# Reading a Leucine–Aspartate Surface with a Single-Domain Antibody

A greasy leucine beside a charged aspartate sets a binder two tasks at once: it must cover the one without stranding the other. This site, on a WSC domain-containing protein from Cnidaria, adds an arginine nearby, so shape, oil and charge must all be managed within a small area. The binder is a nanobody, a single antibody domain that reaches its target mainly through three loops. Everything here, structures and outcomes alike, is computed; nothing has been measured at the bench.

Target sequence: MRIEDLSVGVEYNSLGCFKDGTPQALPLLLKSFRGNIDWTDMTKIVRACAEIAKERGLPVFGIQYYGECWSGLDAENTYNKYGPSGNCWNGVGKEKTNYVYKI

Starting binder sequence: QVKLEESGGGLVQAGRSLRLSCAASEHLSSLYAMGWFRQAPGKERESVAVIYFNGGSISYADSVKGRFTISRDNAKKTLYLQMNSLKPEDTAVYYCAALSKRPSLGVSWGQGTQVTVSS

Here is the predicted structure of the unmutated complex.
């Protein structure tokens, strides 16, 4: 196997778990994966969202409601505006909560 | 592709003001958001001020709150950044960015305008 045959996914880091509110902290829905979640490996949702966010040129994204991929042009400044939360699970946010990442 | 053209940069003494302009090739109603970003030498590009057109909400970086004001003129398809009480740490290339409502487009960027603040 030649070294150039190795694939490299999008790299990203956790920023943490944050409340959402009205108006939303991350107001752009990039994609919903609900109905197609592999509940045994939530990193698949996170990687898929990261790829979409990178493709759109949006370096900060979050996962809400287990499988909703959200972002925004100012996500870097707004992701934490409603404060931290414990309402996340396995690297994704539950209802009205974002688990946030930076590419 | 949305085309963006910044203007209004230059050399200015600390404590003074500048106004940046960004002319867009499309009516602002075709966009979710526009904003100003900046990049100082050796640093990552950072968000300065963003407006979301669907609700009119505006956000600012903490470092510029109270000093910078984002605004727009829909008829002229132009975004503005009023920069008051400028500091040497505001020195950077300032970029205009736009996020189209068309989902196939990524964020569009202008070429940038240099702002240099001397002490």
């Amino acid at each position: 196997m030649r070294i150039e045959d190795l694939s490299v996914g999008v790299e990203y880091n956790s920023l943490g778990c944050f409340k959402d509110g009205t108006p939303q902290a991350l107001p752009l829905l990039l994609k919903s994966f609900r109905g197609n979640i592999d509940w045994t490996d939530m990193t698949k949702i996170v990687r898929a969202c990261a790829e979409i966010a990178k493709e759109r040129g949006l370096p900060v994204f979050g996962i809400q409601y287990y499988g909703e991929c959200w972002s925004g042009l100012d996500a870097e400044n707004t992701y934490n505006k409603y404060g931290p939360s414990g309402n996340c699970w396995n690297g994704v946010g539950k209802e009205k909560t974002n688990y946030v990442y930076k590419i | 592709q949305v085309k963006l053209e910044e203007s209004g940069g230059g050399l200015v003494q600390a404590g003074r003001s500048l106004r940046l302009s960004c002319a867009a090739s499309e009516h602002l109603s075709s966009l979710y958001a526009m904003g100003w970003f900046r990049q100082a030498p050796g640093k990552e590009r950072e968000s300065v001020a963003v407006i979301y057109f669907n609700g009119g909400s505006i956000s600012y970086a903490d470092s510029v709150k109270g000093r910078f004001t984002i605004s727009r003129d829909n008829a002229k398809k132009t975004l503005y950044l009023q920069m008051n009480s400028l500091k040497p740490e505001d020195t950077a290339v300032y970029y205009c960015a736009a996020l189209s409502k068309r989902p196939s487009l990524g964020v569009s960027w202008g070429q940038g305008t240099q702002v240099t603040v001397s002490s």

Residues are numbered sequentially along each chain. In the starting model, the binder's Ala33, Phe37 and Val50 cover the target's Leu73, while Tyr52, Ser47 and Ser59 address Asp74. The third loop runs along the target's Arg56, largely through backbone hydrogen bonds. This is the first parent sequence.

## The leucine–aspartate patch

Y52I on the target: probable impairment. Tyr52, in the second loop, packs on the target's Pro27 and Asp74 and hydrogen-bonds to the backbone of Leu73 and Asp74. Ile52 touches Leu28 instead, and the pose shifts. Arg45 of the binder gains a salt bridge with Asp74, but Ser47 loses its hydrogen bonds to Asp74 and Asn77. Isoleucine's side chain cannot hydrogen-bond, which may explain part of the predicted loss. The parent is unchanged.

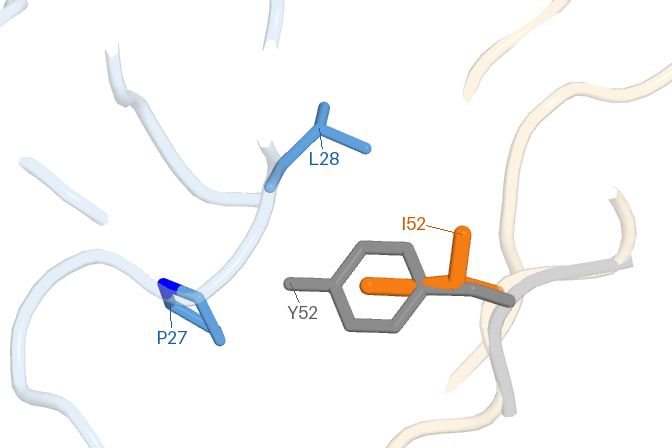
Close-up of Y52I, with the old side chain in gray, the new one in orange and the target's Pro27 and Leu28 in blue. The close-ups each come from a single predicted structure, whose polar contacts are dashed; the text counts only contacts that most of the models share.

The A33M variant is likely to bind the target far less avidly than the parent sequence. Ala33, in the first loop, rests against the target's Leu73. With methionine there, the model no longer settles on a trustworthy arrangement. Methionine is oily enough for a leucine, so its extra bulk is the likelier difficulty. Ala33 stays.

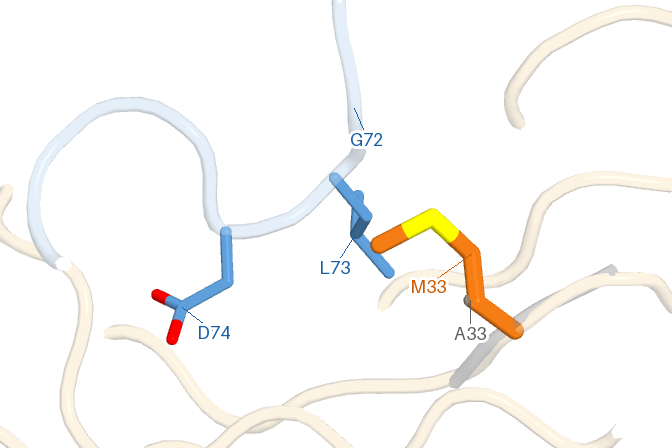
Close-up of A33M beside the target's Gly72, Leu73 and Asp74.

With S59Y in place, the binder is predicted to bind the target much as before. Ser59, in the second loop, hydrogen-bonds to the target's Asp74; Tyr59 gives that up and packs on Thr78. One contact seems to pay for the other. With no predicted gain, the parent keeps its serine.

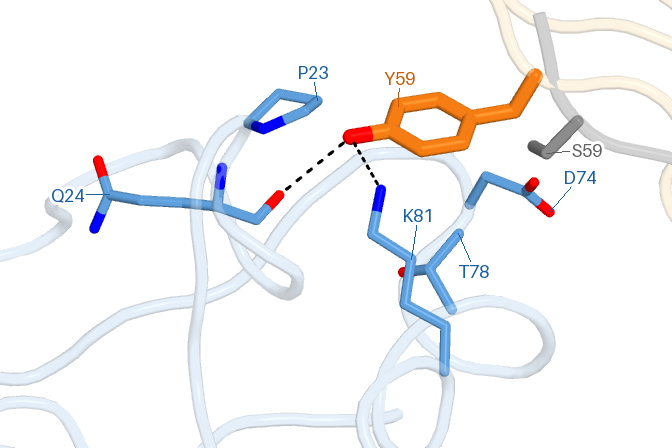
Close-up of S59Y, with the target's Pro23, Gln24, Asp74, Thr78 and Lys81.

Y52R on the target: probable impairment. In place of tyrosine's contacts with Pro27, Leu73 and Asp74, Arg52 hydrogen-bonds to the backbone of Pro27 and packs on the target's Leu28. The pose shifts again: Arg45 pairs with Asp74, but Ala33 leaves Leu73 and Ser47 loses both its hydrogen bonds. A positive charge near Asp74 does not, it seems, replace what the tyrosine supplied. Tyr52 is retained.

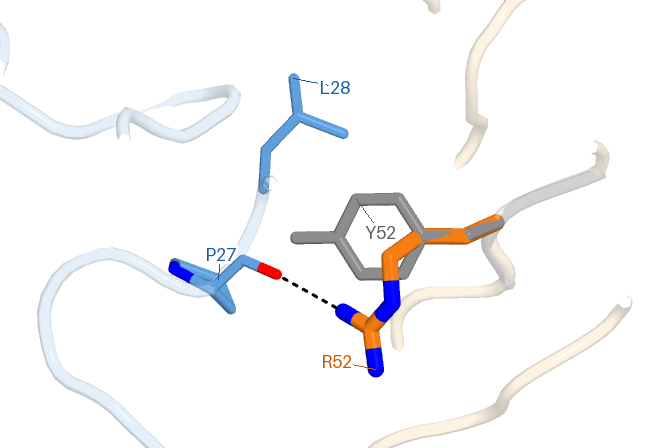
Close-up of Y52R beside the target's Pro27 and Leu28.

The G35Y variant is likely to bind the target far less avidly than the parent sequence. Gly35, at the end of the first loop, only grazes the target's Leu73. The model finds no reliable placement for the tyrosine variant. Glycine has no side chain, so a large ring may simply need more room than there is. Gly35 remains.

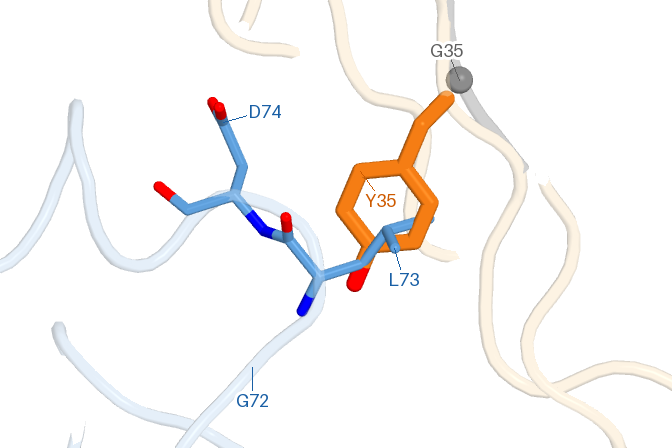
Close-up of G35Y beside the target's Gly72, Leu73 and Asp74.

## The second loop's tyrosine and its neighbors

With Y52G in place, the binder is predicted to bind the target much less readily. Tyr52 packs on Pro27 and Asp74 and hydrogen-bonds to the backbone of Leu73 and Asp74. Glycine offers no side chain for any of this, and the modelled complex loses its definition. The missing ring and hydroxyl are the probable cause. The parent is kept.

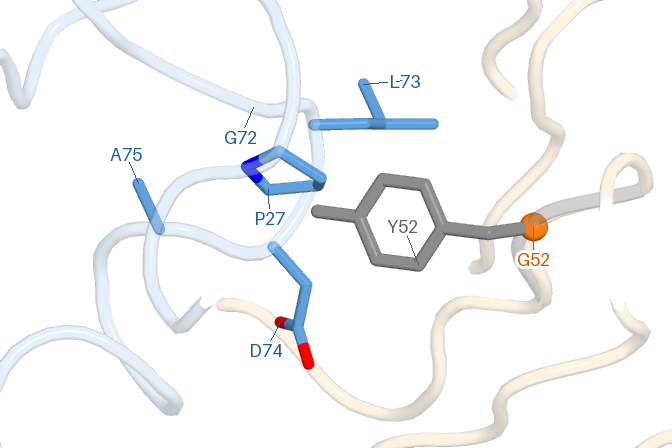
Close-up of Y52G, with the target's Pro27, Gly72, Leu73, Asp74 and Ala75.

Y52L on the target: probable severe impairment. Leu52 trades tyrosine's contacts for packing on the target's Leu28. Elsewhere Leu99 gains Leu73, but Ser47 loses Asn77, and the backbones of Pro103 and Leu105 lose their hydrogen bonds to Arg56. Like isoleucine, leucine cannot hydrogen-bond through its side chain; why it is predicted to fare worse than isoleucine is not clear from the contacts. Tyr52 stays.

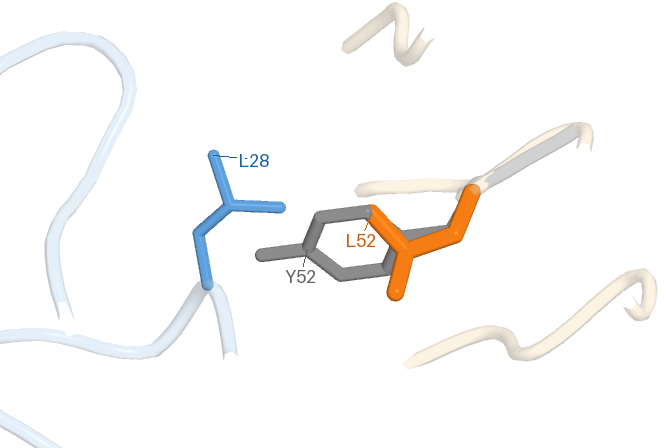
Close-up of Y52L beside the target's Leu28.

The A33E variant is likely to bind the target far less avidly than the parent sequence. Where Ala33 rests on Leu73, Glu33 yields no dependable pose. Glutamate is both larger than alanine and charged, a poor match for a leucine. The parent carries on with alanine.

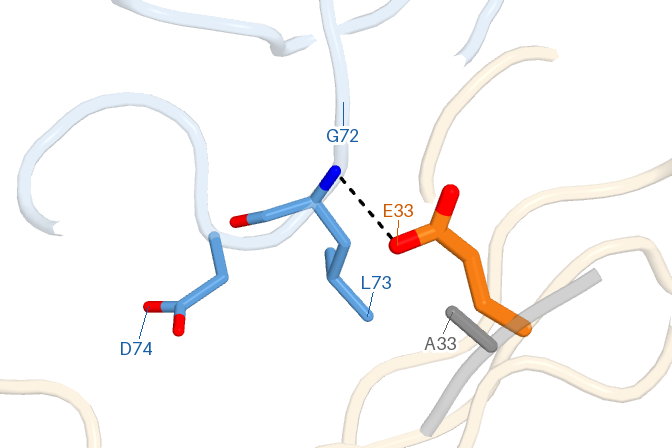
Close-up of A33E beside the target's Gly72, Leu73 and Asp74.

With Y52E in place, the binder is expected to bind the target less readily. Tyrosine's contacts with Pro27, Leu73 and Asp74 give way to packing on the target's Leu28. The pose moves: Arg45 gains a salt bridge with Asp74, while Ala33 loses Leu73 and Ser47 loses Asp74 and Asn77. Glutamate's negative charge is unlikely to help near an aspartate, though the positively charged arginine is also predicted to fall short here. Tyrosine is kept.

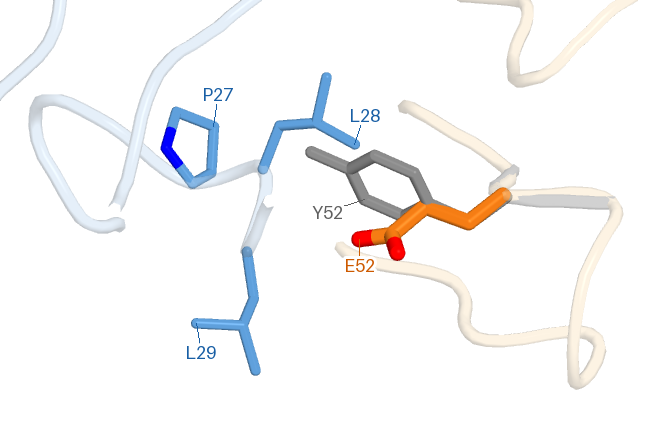
Close-up of Y52E beside the target's Pro27, Leu28 and Leu29.

G35Q on the target: probable severe impairment. Gly35 barely meets Leu73, and glutamine in its place leaves the model without a convincing pose. Glutamine is not aromatic, yet it shares tyrosine's predicted fate, so size is the simplest common explanation. Glycine remains in the parent.

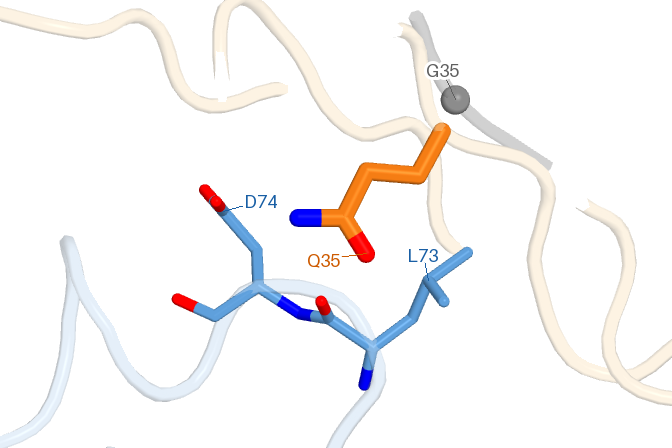
Close-up of G35Q beside the target's Leu73 and Asp74.

## The first loop

The L28M variant is likely to bind the target more avidly than the parent sequence. The binder's own residue 28 has no steady contact with the target, either as leucine or as methionine. Elsewhere, Tyr52 gains a hydrogen bond to Asp74 but no longer packs on it, and Ser47 gives up its bond to the same residue. These small exchanges do not explain the predicted gain. The parent now carries L28M.

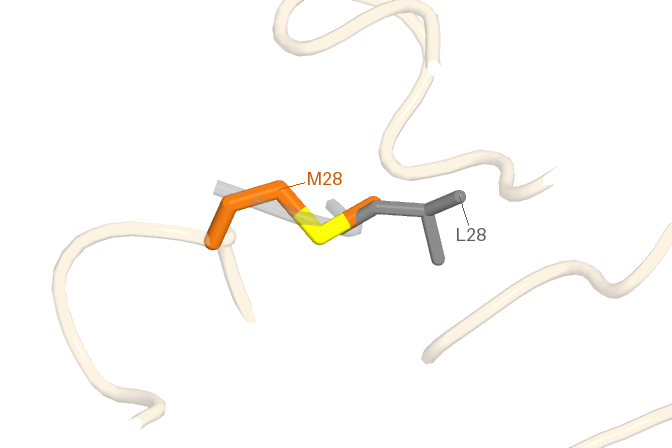
Close-up of L28M; no target residue lies close enough to be drawn.

With Y32L in place, the binder is predicted to bind the target more readily. Tyr32 packs on the target's Leu28, and Leu32 does the same. Pro103 gains packing on Arg56, while Leu99 leaves the target's Leu28 and the backbone of Leu105 loses its hydrogen bond to Arg56. An aliphatic side chain suits a leucine neighbor, so the aromatic ring is probably dispensable here. Y32L joins L28M in the parent.

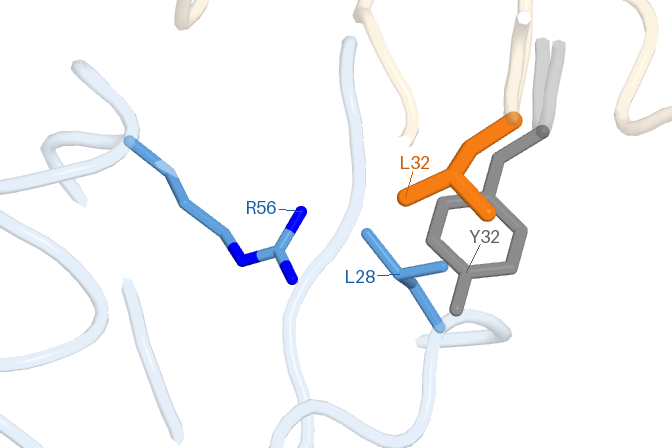
Close-up of Y32L beside the target's Leu28 and Arg56.

## The second and third loops

V50Y on the target: probable severe impairment. Val50 packs on the target's Leu73 and Asp74. Tyr50 leaves the complex without a pose that can be trusted. The much larger side chain probably does not fit where valine does. Val50 stays.

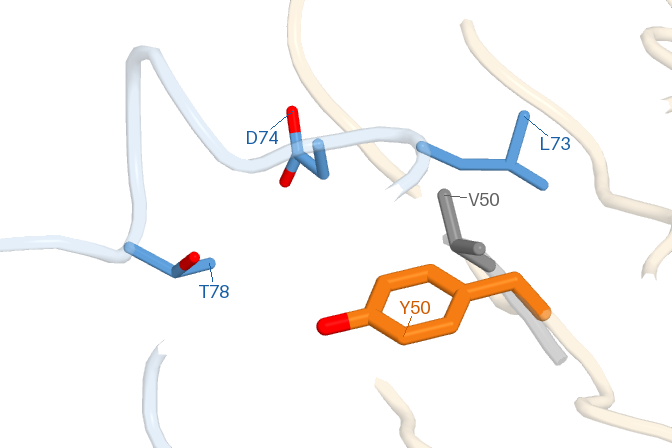
Close-up of V50Y beside the target's Leu73, Asp74 and Thr78.

The L99A variant is likely to bind the target far less avidly than the parent sequence. Leu99, in the third loop, packs on the target's Leu58; Ala99 makes no steady contact. Val107 takes up packing on Leu58 and Ser47 gains Asp74, but Val50 and Tyr52 each lose a contact with that aspartate. Alanine is probably too small to replace leucine's oily surface. The parent keeps leucine.

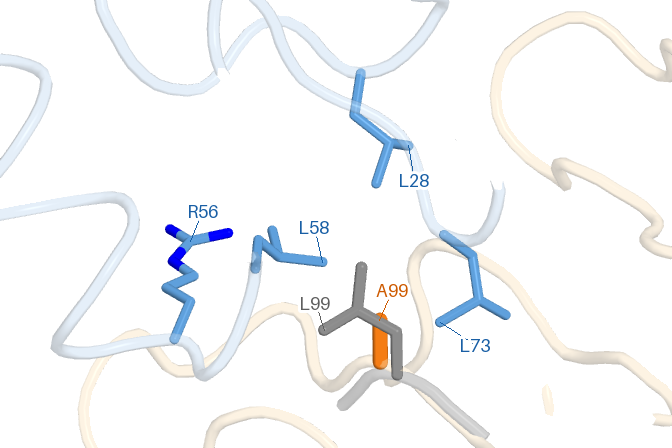
Close-up of L99A, with the target's Leu28, Arg56, Leu58 and Leu73.

With P103D in place, the binder is predicted to bind the target more readily. Pro103 packs on the target's Glu55 and Arg56, whereas Asp103 scarcely meets Arg56. Around it, Leu99 packs on Arg56, and the backbones of Arg102 and Leu105 gain hydrogen bonds to it; Leu32 loses the target's Leu28. Aspartate's charge is opposite to arginine's, which may help even without close contact. P103D enters the parent, alongside L28M and Y32L.

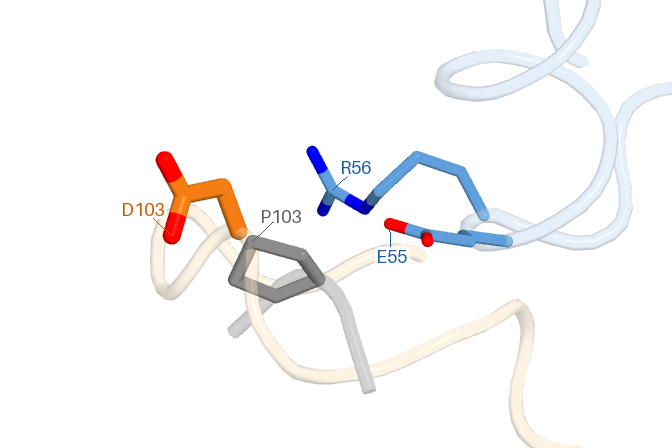
Close-up of P103D beside the target's Glu55 and Arg56.

Y52W on the target: probable impairment. Tyr52 now packs on Pro27, Leu28, Gly72 and Leu73, and hydrogen-bonds to Asp74 and to the backbone of Leu73 and Asp74. Trp52 keeps much of the packing and a bond to Asp74, but loses Leu28 and the backbone bonds. Ala33 also leaves Leu73, and Leu99 and Ser100 lose Arg56, despite new contacts from Glu44 and Ser47 to the target's Lys102 and Glu76. Aromaticity alone is evidently not enough in the model. Tyr52 stays.

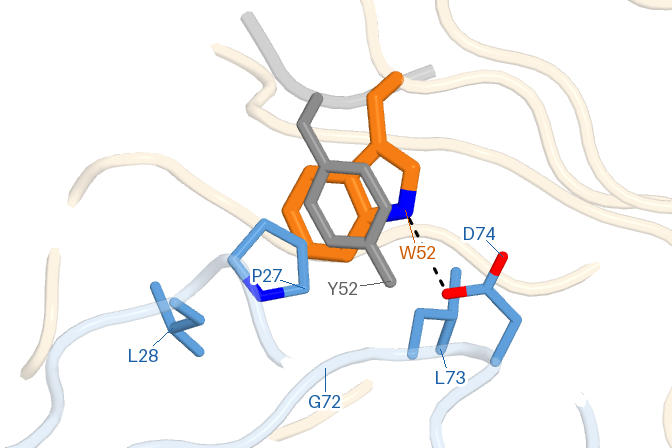
Close-up of Y52W, with the target's Pro27, Leu28, Gly72, Leu73 and Asp74.

The V50T variant is likely to bind the target less avidly than the parent sequence. Thr50 packs on Leu73 and Asp74, just as Val50 does, so the contacts do not account for the difference. Threonine is close to valine in size but more polar, perhaps a poorer partner for Leu73. Valine is retained.

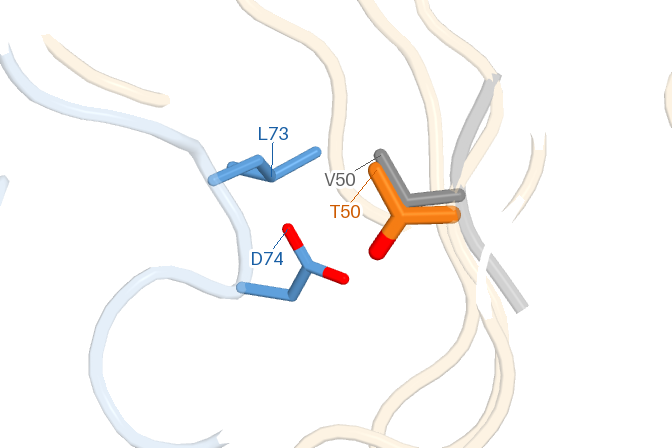
Close-up of V50T beside the target's Leu73 and Asp74.

## The assembled interface

The best design overall is the parent carrying L28M, Y32L and P103D, and its predicted improvement over the starting binder is large.

Best design sequence: QVKLEESGGGLVQAGRSLRLSCAASEHMSSLLAMGWFRQAPGKERESVAVIYFNGGSISYADSVKGRFTISRDNAKKTLYLQMNSLKPEDTAVYYCAALSKRDSLGVSWGQGTQVTVSS

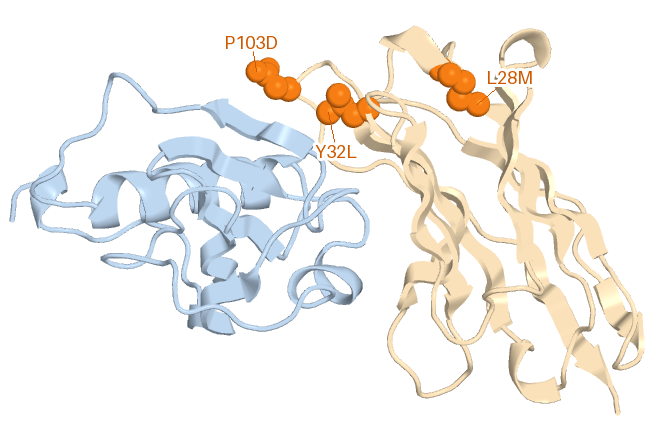
The whole complex, with the target in pale blue, the binder in pale orange and the changed side chains as orange spheres.

## What this target wants from a binder

The predictions favor a snug, oily cover over the target's Leu73. Position 33 should stay small, since both methionine and glutamate fare badly, and position 35 is best left as glycine. Position 50 wants valine: tyrosine is probably too large, and threonine, though similar in size, also falls short.

Position 52 is the most thoroughly tested, and tyrosine outdoes every replacement tried: aliphatic, charged, absent or a different aromatic. It combines packing with hydrogen bonds to Leu73 and Asp74, and no substitute recovers the full set. Position 59 is more forgiving, with serine and tyrosine predicted to be about equal.

Around Arg56 and Leu58, the third loop needs leucine's bulk at position 99 and backbone hydrogen bonds from its neighbors. Aspartate is preferred to proline at position 103, plausibly for its charge. In the first loop, leucine is favored over tyrosine at position 32, and methionine over leucine at position 28, for reasons the contacts leave open. Above all, the predictions advise against crowding positions 33, 35 and 50, or giving up Tyr52 for a single new contact.